Biochemist: This site on a flavodoxin from unclassified Candidatus Gastranaerophilales mixes aromatic side chains with a glycine-rich loop and scattered charges. How does a minibinder cover the greasy parts while satisfying the polar groups beside them?

The target sequence is MSDKKILIAYYSHSGNTKAAAEKIKSLTGGDLLELKPVNDYPQDYNTVVNQAKLEKQNDVRPELVNVGNTAEYDVVFIGTPVWWYTMASPVKTFLSANNFEGKIVAPFCTHGGGGASSTYTDIKNLAQGAEVKEGYTSYENSANIEEIGKWINSLNL

The starting binder is MKRRVLDKEELKKYGLKDIEYAEVLADLDDYLVVLFIDEFNPVIAVYDKKTGKEVKRMAAPESLELQ

Predicted starting complex, target first:
Amino acid sequence: MSDKKILIAYYSHSGNTKAAAEKIKSLTGGDLLELKPVNDYPQDYNTVVNQAKLEKQNDVRPELVNVGNTAEYDVVFIGTPVWWYTMASPVKTFLSANNFEGKIVAPFCTHGGGGASSTYTDIKNLAQGAEVKEGYTSYENSANIEEIGKWINSLNL
Amino acid sequence: MKRRVLDKEELKKYGLKDIEYAEVLADLDDYLVVLFIDEFNPVIAVYDKKTGKEVKRMAAPESLELQ
Repeated sequence: MSDKKILIAYYSHSGNTKAAAEKIKSLTGGDLLELKPVNDYPQDYNTVVNQAKLEKQNDVRPELVNVGNTAEYDVVFIGTPVWWYTMASPVKTFLSANNFEGKIVAPFCTHGGGGASSTYTDIKNLAQGAEVKEGYTSYENSANIEEIGKWINSLNL
Repeated sequence: MKRRVLDKEELKKYGLKDIEYAEVLADLDDYLVVLFIDEFNPVIAVYDKKTGKEVKRMAAPESLELQ
């Protein structure tokens, strides 16, 4: 990697997105930022699924323990599971709390079988002023370091 | 018209035992087309009735909701 400063911000519910983010860190040396809601999601799966749907419908942006600060970073990786065709709501909070003007954004997502859907378009719309690169999409826990390495090289950071 | 819902034996047969609710979109001669939510994503999956194996999976259109 060049002299660029790299932030790797992600939300992970089941650990799949976290595992992908850790592989990106191993390849780039970037700083990890796990996005953690102040109020944890419920333990019951179906309750969380329904809450996620309502959060999407109402554009809810849950408060995070640490919203981070993108000011000193040139490249921001943004990781999310795909929830109801888009990014998980905690990622919206991160995007709304930070300035992305002039930065490179490299999104990645993990999904349970529906692909990225609108996730990358929605991230681009909220990361105003950024150069948003091609995203890396993986099924469940299938992200692997060889694929991620090829993806990162293709970004020409 | 209400769609048929898979029972517990069918969910087990198709490897969906961790899925609480799945609806049949189409019951073909050799294949079953099923709608369910998996990992926060509404999906359509196609199953071979004889083997129980998943043949294909795709995102469900947003206009298609569980009942």

Structural biologist: Every structure and binding effect here is predicted by computation, not measured at the bench. Initially, the binder's loop residue Phe40 nestles among target His13, Tyr45, Val48, Val49, Ala52 and Trp83, while its backbone hydrogen-bonds to Tyr45 and Trp84. Each mutant is built on the working design, the best so far, and compared with it.

Biochemist: What comes of changing the binder's glutamate 20 to leucine, phenylalanine 40 to leucine and proline 42 to aspartate?

Structural biologist: That mutant scores far below the starting design, with no reliable binding geometry. Glu20 had hydrogen-bonded to target Asn46, which leucine's side chain cannot do. Pro42, on the third strand, lay against target Trp84 and Tyr85, where a charge may be costly. With Phe40 also changed, the blame cannot be divided.

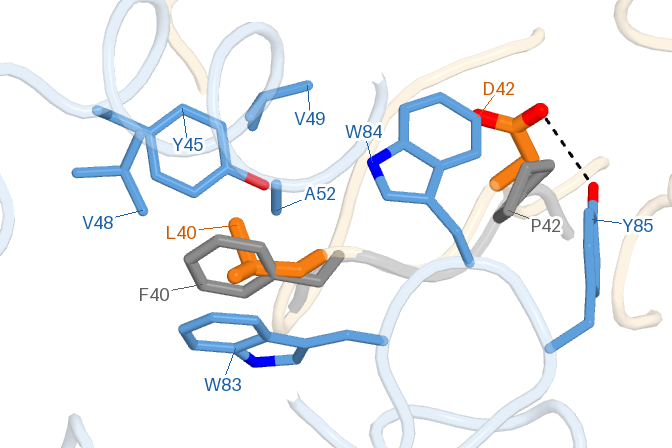
Phenylalanine 40 to leucine and proline 42 to aspartate near target Tyr45, Trp84 and Tyr85, with old side chains gray, new ones orange and target residues blue. Throughout, dashed lines are the polar contacts of just the one model drawn; the discussion ignores those that don't recur across predictions.

Biochemist: And isoleucine 37 to leucine with valine 43 to lysine?

Structural biologist: The pair is computed to be unfavorable, and the binder's placement becomes uncertain. Ile37, on the second strand, touched target Val49 and Trp84, and Val43 touched target Gly113. Both are beta-branched residues that suit strands, so the replacements may disturb shape as well as contact.

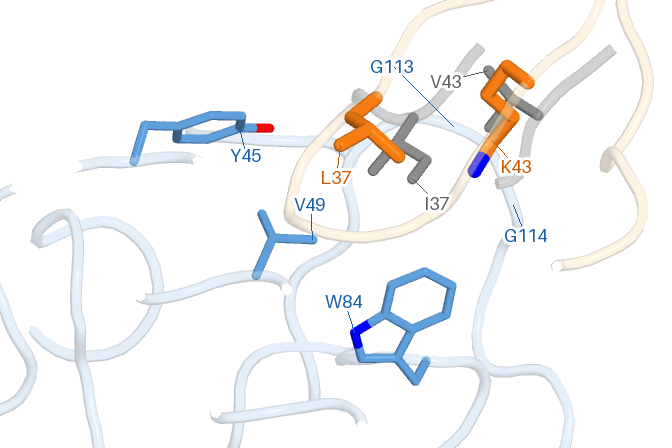
Isoleucine 37 to leucine and valine 43 to lysine near target Val49, Trp84 and Gly113.

Biochemist: Glutamate 20 to aspartate and glutamate 62 to serine?

Structural biologist: This scores below the starting design, without a dependable model of the complex. Both loop residues get shorter: aspartate may not reach target Asn46, and serine cannot replace Glu62's salt bridge to target Lys56.

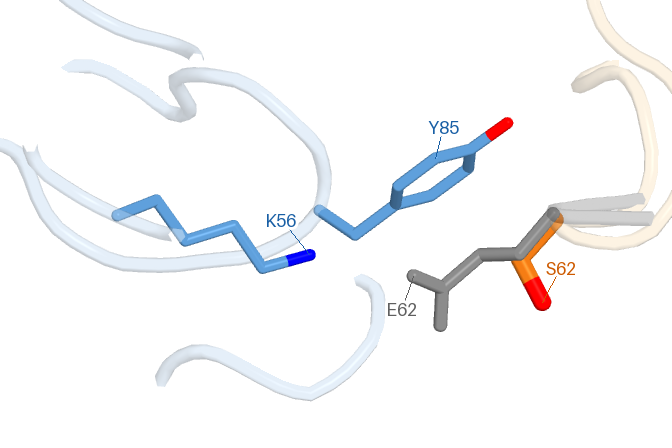
Glutamate 62 to serine beside target Lys56 and Tyr85.

Biochemist: How about phenylalanine 40 to serine with arginine 57 to lysine?

Structural biologist: It is computed to be strongly unfavorable, and no clear binding mode emerges. Arg57, on the fourth strand, only grazed target Gly112, Gly113 and Tyr139. I suspect serine more, since it offers little to the hydrophobic patch Phe40 covered.

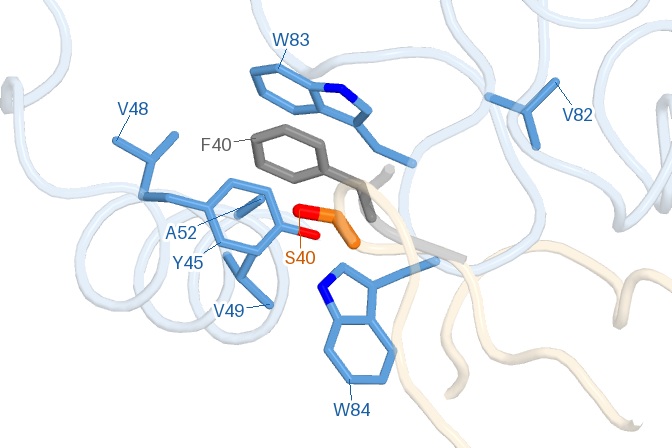
Phenylalanine 40 to serine, overlaid on the earlier design's pose, near target Tyr45, Val49 and Trp83.

Biochemist: Aspartate 38 to lysine and phenylalanine 40 to proline?

Structural biologist: The mutant scores far below the starting design and cannot be placed reliably. Lysine might have relieved the repulsion between Asp38 and target Glu140. Proline, however, restricts the loop and lacks an amide hydrogen, which could disrupt the backbone pairing with target Trp84.

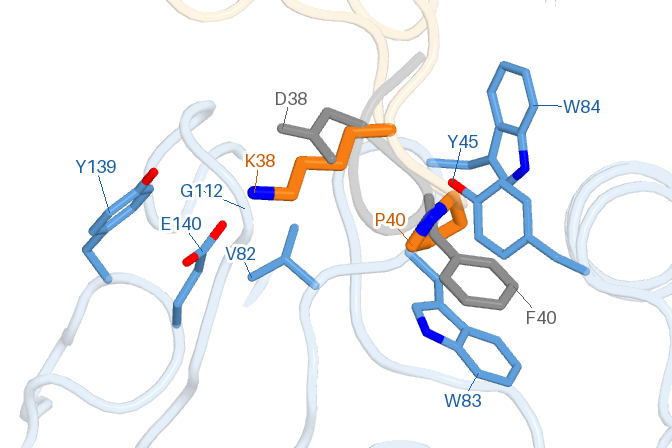
Phenylalanine 40 to proline and aspartate 38 to lysine, overlaid on the earlier design's pose, near target Trp84 and Glu140.

Biochemist: What about aspartate 38 to histidine with arginine 57 to glutamine?

Structural biologist: This is computed to be favorable and becomes the working design. His38 rests against target Gly112 and hydrogen-bonds to Glu140, turning a repulsion into a partnership. Gln57 only brushes the target's glycine loop, and Ile37 loses contact with target Val49. Histidine is the likelier contributor, though it is not isolated.

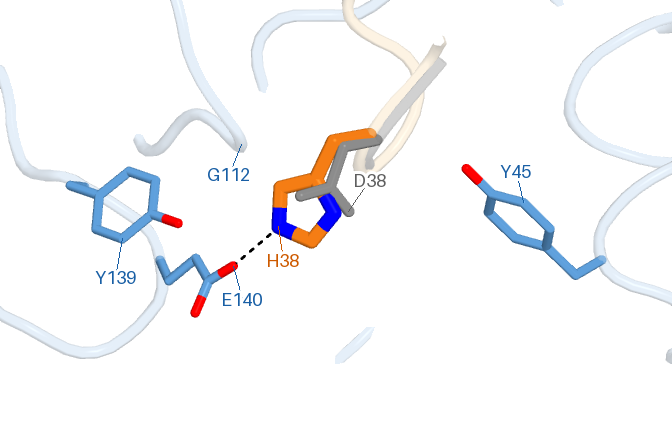
Aspartate 38 to histidine beside target Gly112 and Glu140.

Biochemist: From there, histidine 38 to threonine and phenylalanine 40 to leucine?

Structural biologist: That scores about level with the working design, which stays. Thr38 still touches target Gly112 but lacks the bond to Glu140. Leu40 gives up target His13 and Ala52 while keeping the other hydrophobic contacts and its backbone bonds. Meanwhile Ile37 regains target Val49, and Asn41 switches from the target's Val82 backbone to that of Trp84 and Tyr85. Gains and losses may cancel.

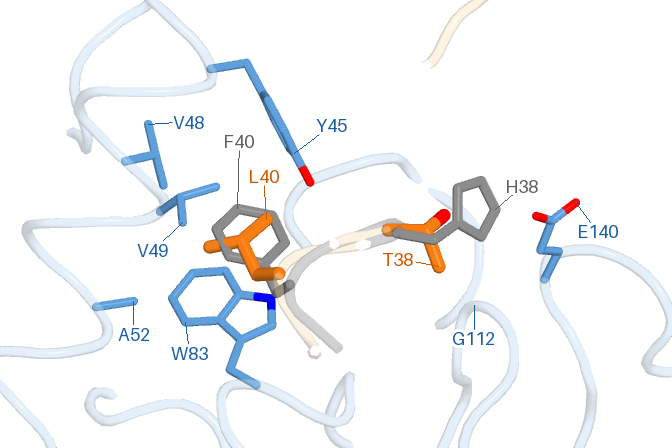
Phenylalanine 40 to leucine and histidine 38 to threonine near target Val49, Trp83 and Glu140.

Biochemist: Phenylalanine 40 to valine, with glutamine 57 to arginine?

Structural biologist: It scores above the working design, and both mutations carry forward. Val40's packing narrows to target Val49 and Trp83, with its backbone bonds intact. Arg57 now hydrogen-bonds to the target's Gly112 backbone. Ile37 recovers target Val49, Glu39 bonds to target Ser14, and Asn41 trades target Val82 for Trp84. A smaller side chain may let its neighbors settle better, although arginine could share the credit.

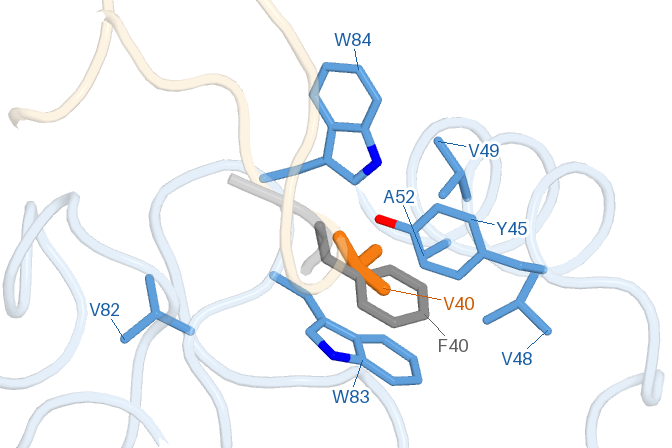
Phenylalanine 40 to valine near target Val49, Trp83 and Trp84.

Biochemist: Then valine 40 to threonine and arginine 57 to histidine?

Structural biologist: These are computed to be highly unfavorable together. Thr40 keeps valine's contacts but brings a hydroxyl into greasy surroundings, where shedding water may go unrewarded. His57 touches target Gly113 and Tyr139 but loses the bond to Gly112. The contacts alone hardly explain so large a drop.

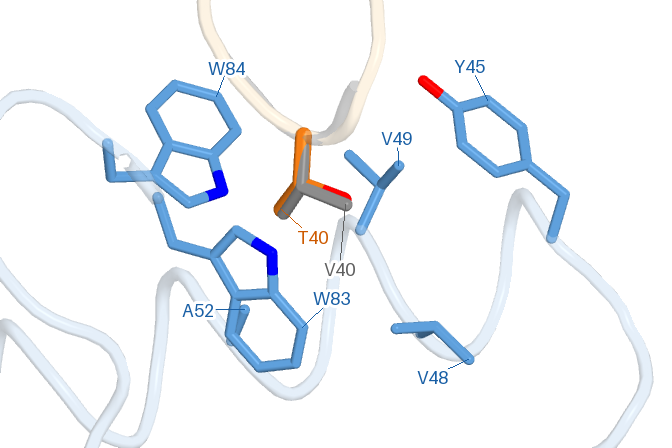
Valine 40 to threonine near target Val49 and Trp83.

Biochemist: Arginine 57 to glutamine alongside alanine 59 to leucine?

Structural biologist: The combination scores below the working design. Gln57 loses the bond to target Gly112 and merely skims that loop. On the same strand, Leu59 extends alanine's contact with target Gly114 to Tyr85 and Ser117. Added contact evidently need not help, perhaps because this spot has little room.

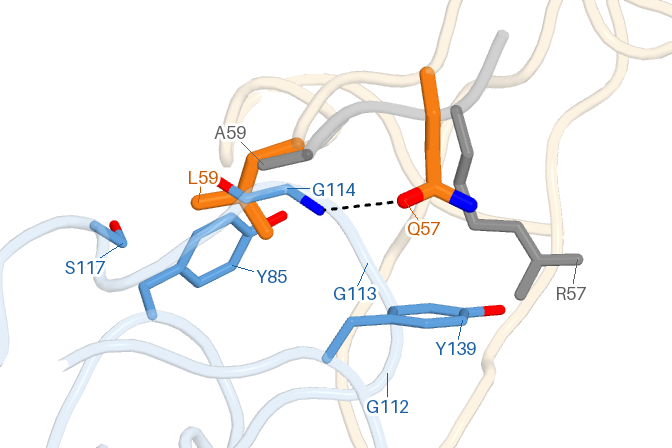
Alanine 59 to leucine and arginine 57 to glutamine near target Tyr85, Gly112, Gly114 and Ser117.

Biochemist: What happens with valine 40 to isoleucine and asparagine 41 to isoleucine?

Structural biologist: The mutant scores far below the working design. Ile40 adds packing against target Tyr45 and Trp84, but Ile41 merely leans on Tyr85, where asparagine hydrogen-bonded to the target's Trp84 and Tyr85 backbone. Glu39 also loses target Ser14. Hydrophobic contact seems a poor exchange for those bonds.

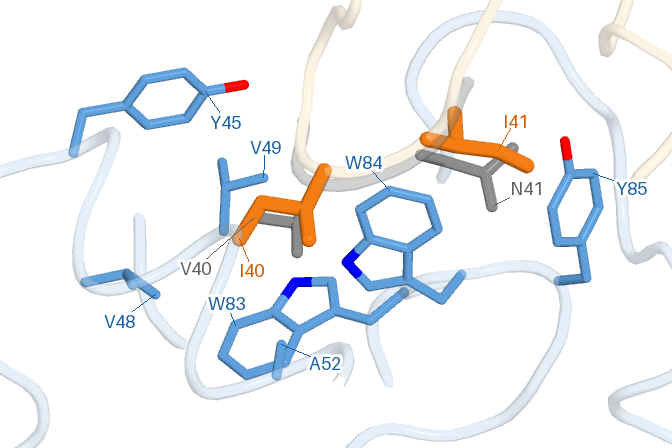
Valine 40 to isoleucine and asparagine 41 to isoleucine near target Tyr45, Trp84 and Tyr85.

Biochemist: Isoleucine 37 to tryptophan and glutamate 62 to aspartate?

Structural biologist: That is computed to be very unfavorable, leaving no trustworthy arrangement of the complex. Tryptophan may be too bulky between target Val49 and Trp84, while aspartate keeps the charge but may fall short of target Lys56.

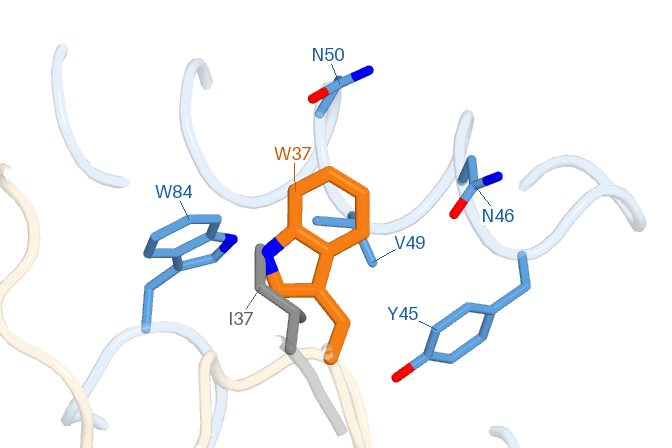
Isoleucine 37 to tryptophan near target Val49 and Trp84.

Biochemist: And valine 40 to phenylalanine with asparagine 41 to glutamate?

Structural biologist: This scores well below the working design, a large loss. Phe40 recovers its broad contacts, but Glu41 bonds to the backbone of target Gly112, Gly113 and Gly114 instead of Trp84 and Tyr85. Arg57 loses its bond to target Gly112, and Glu39 its bond to target Ser14. Since earlier designs tolerate phenylalanine, I suspect the added charge and rearranged bonding.

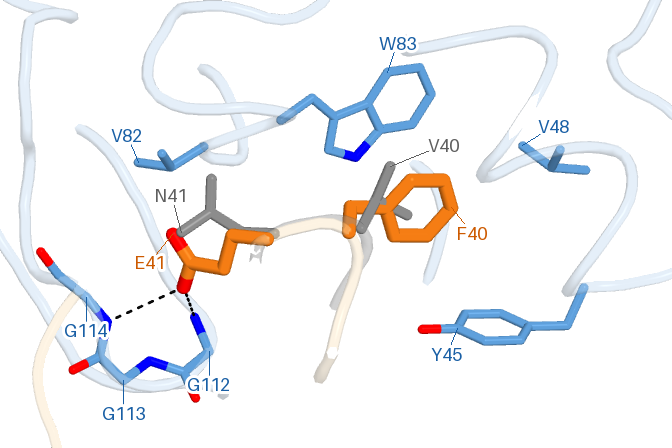
Valine 40 to phenylalanine and asparagine 41 to glutamate near target Trp83 and Gly112 through Gly114.

Biochemist: Isoleucine 37 to leucine, proline 61 to asparagine and glutamate 62 to leucine?

Structural biologist: The set is computed to be strongly unfavorable, with the binder's position unresolved. Leu62 cannot form the salt bridge to target Lys56. Pro61 scarcely contacted target Tyr85 but may have stiffened its own loop, and Leu37 could alter the fit against target Val49 and Trp84.

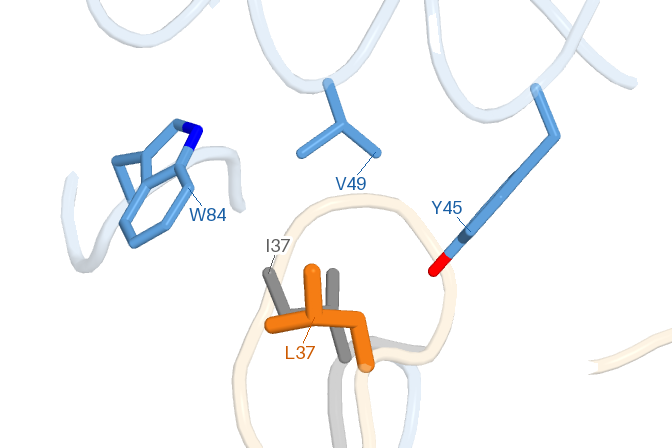
Isoleucine 37 to leucine near target Tyr45, Val49 and Trp84.

Biochemist: What about glutamate 39 to glutamine, asparagine 41 to glutamine and arginine 57 to glutamine?

Structural biologist: This mutant scores above the working design and replaces it. Glu39 sat near the like-charged target Glu140; neutral Gln39 lies against it and hydrogen-bonds to target Asn16 instead of Ser14. Gln41 gives up the bond to target Trp84 but keeps the one to Tyr85's backbone and packs against that residue, as Ala59 now does. Gln57 bonds to the target's Gly114 backbone in place of Gly112. Relieved repulsion is a plausible cause, though no mutation is isolated.

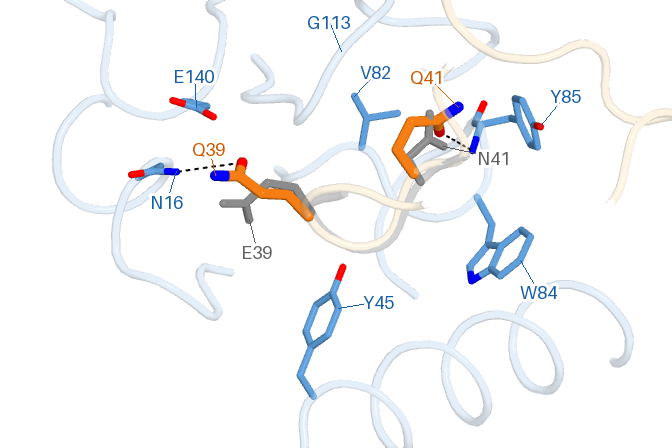
Glutamate 39 to glutamine and asparagine 41 to glutamine near target Asn16, Tyr85 and Glu140.

Biochemist: Histidine 38 to lysine, proline 42 to tryptophan and glutamine 57 to phenylalanine?

Structural biologist: They score far below the working design, and no convincing complex forms. Lysine gives up histidine's fit at target Gly112 and Glu140, tryptophan may crowd target Trp84 and Tyr85, and phenylalanine's ring cannot replace the hydrogen bond to target Gly114.

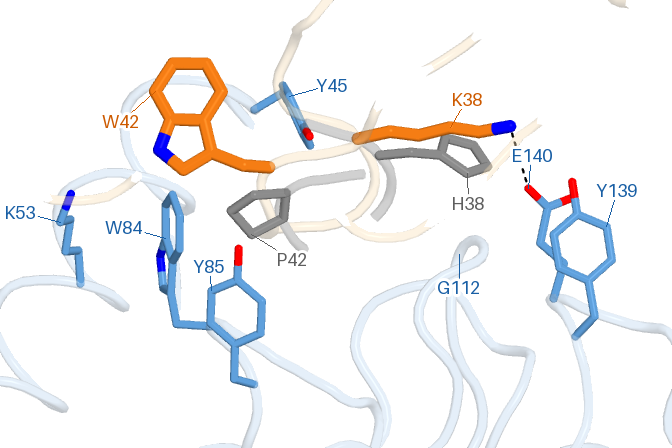
Histidine 38 to lysine and proline 42 to tryptophan near target Trp84, Tyr85 and Glu140.

Biochemist: Which design is best overall?

Structural biologist: The one carrying His38, Gln39, Val40, Gln41 and Gln57. It scores far above the start, with a confidently predicted interface.

Its sequence is MKRRVLDKEELKKYGLKDIEYAEVLADLDDYLVVLFIHQVQPVIAVYDKKTGKEVKQMAAPESLELQ

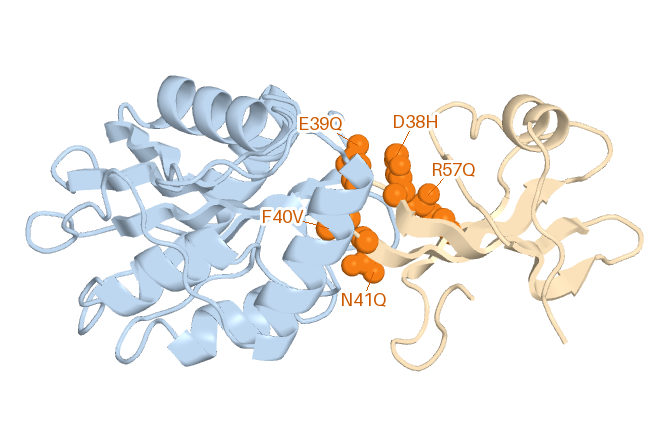
The final complex, with the target pale blue, the binder pale orange and side chains that differ from the start as orange spheres.

Biochemist: So what does this target want from a binder?

Structural biologist: The predictions favor a hydrophobic residue at binder position 40, valine in the best design, against target Val49 and Trp83, with its backbone bonded to Tyr45 and Trp84. Ile37 and Pro42 flank it, covering target Trp84 and its neighbors. Near target Glu140, they favor uncharged hydrogen-bonding residues such as His38 and Gln39. Position 41 suits an amide, and 57 glutamine or arginine, able to bond to the target's backbone. At the edges, Glu20 meets target Asn46, while Glu62 and Glu65 pair with target Lys56 and Lys53.

Because the mutations come in groups, the warnings are tentative: avoid acids at 38 and 39, polar residues or proline at 40, hydrophobic or acidic residues at 41, extra bulk at 37, 42 or 59, and loss of Glu62's reach or charge.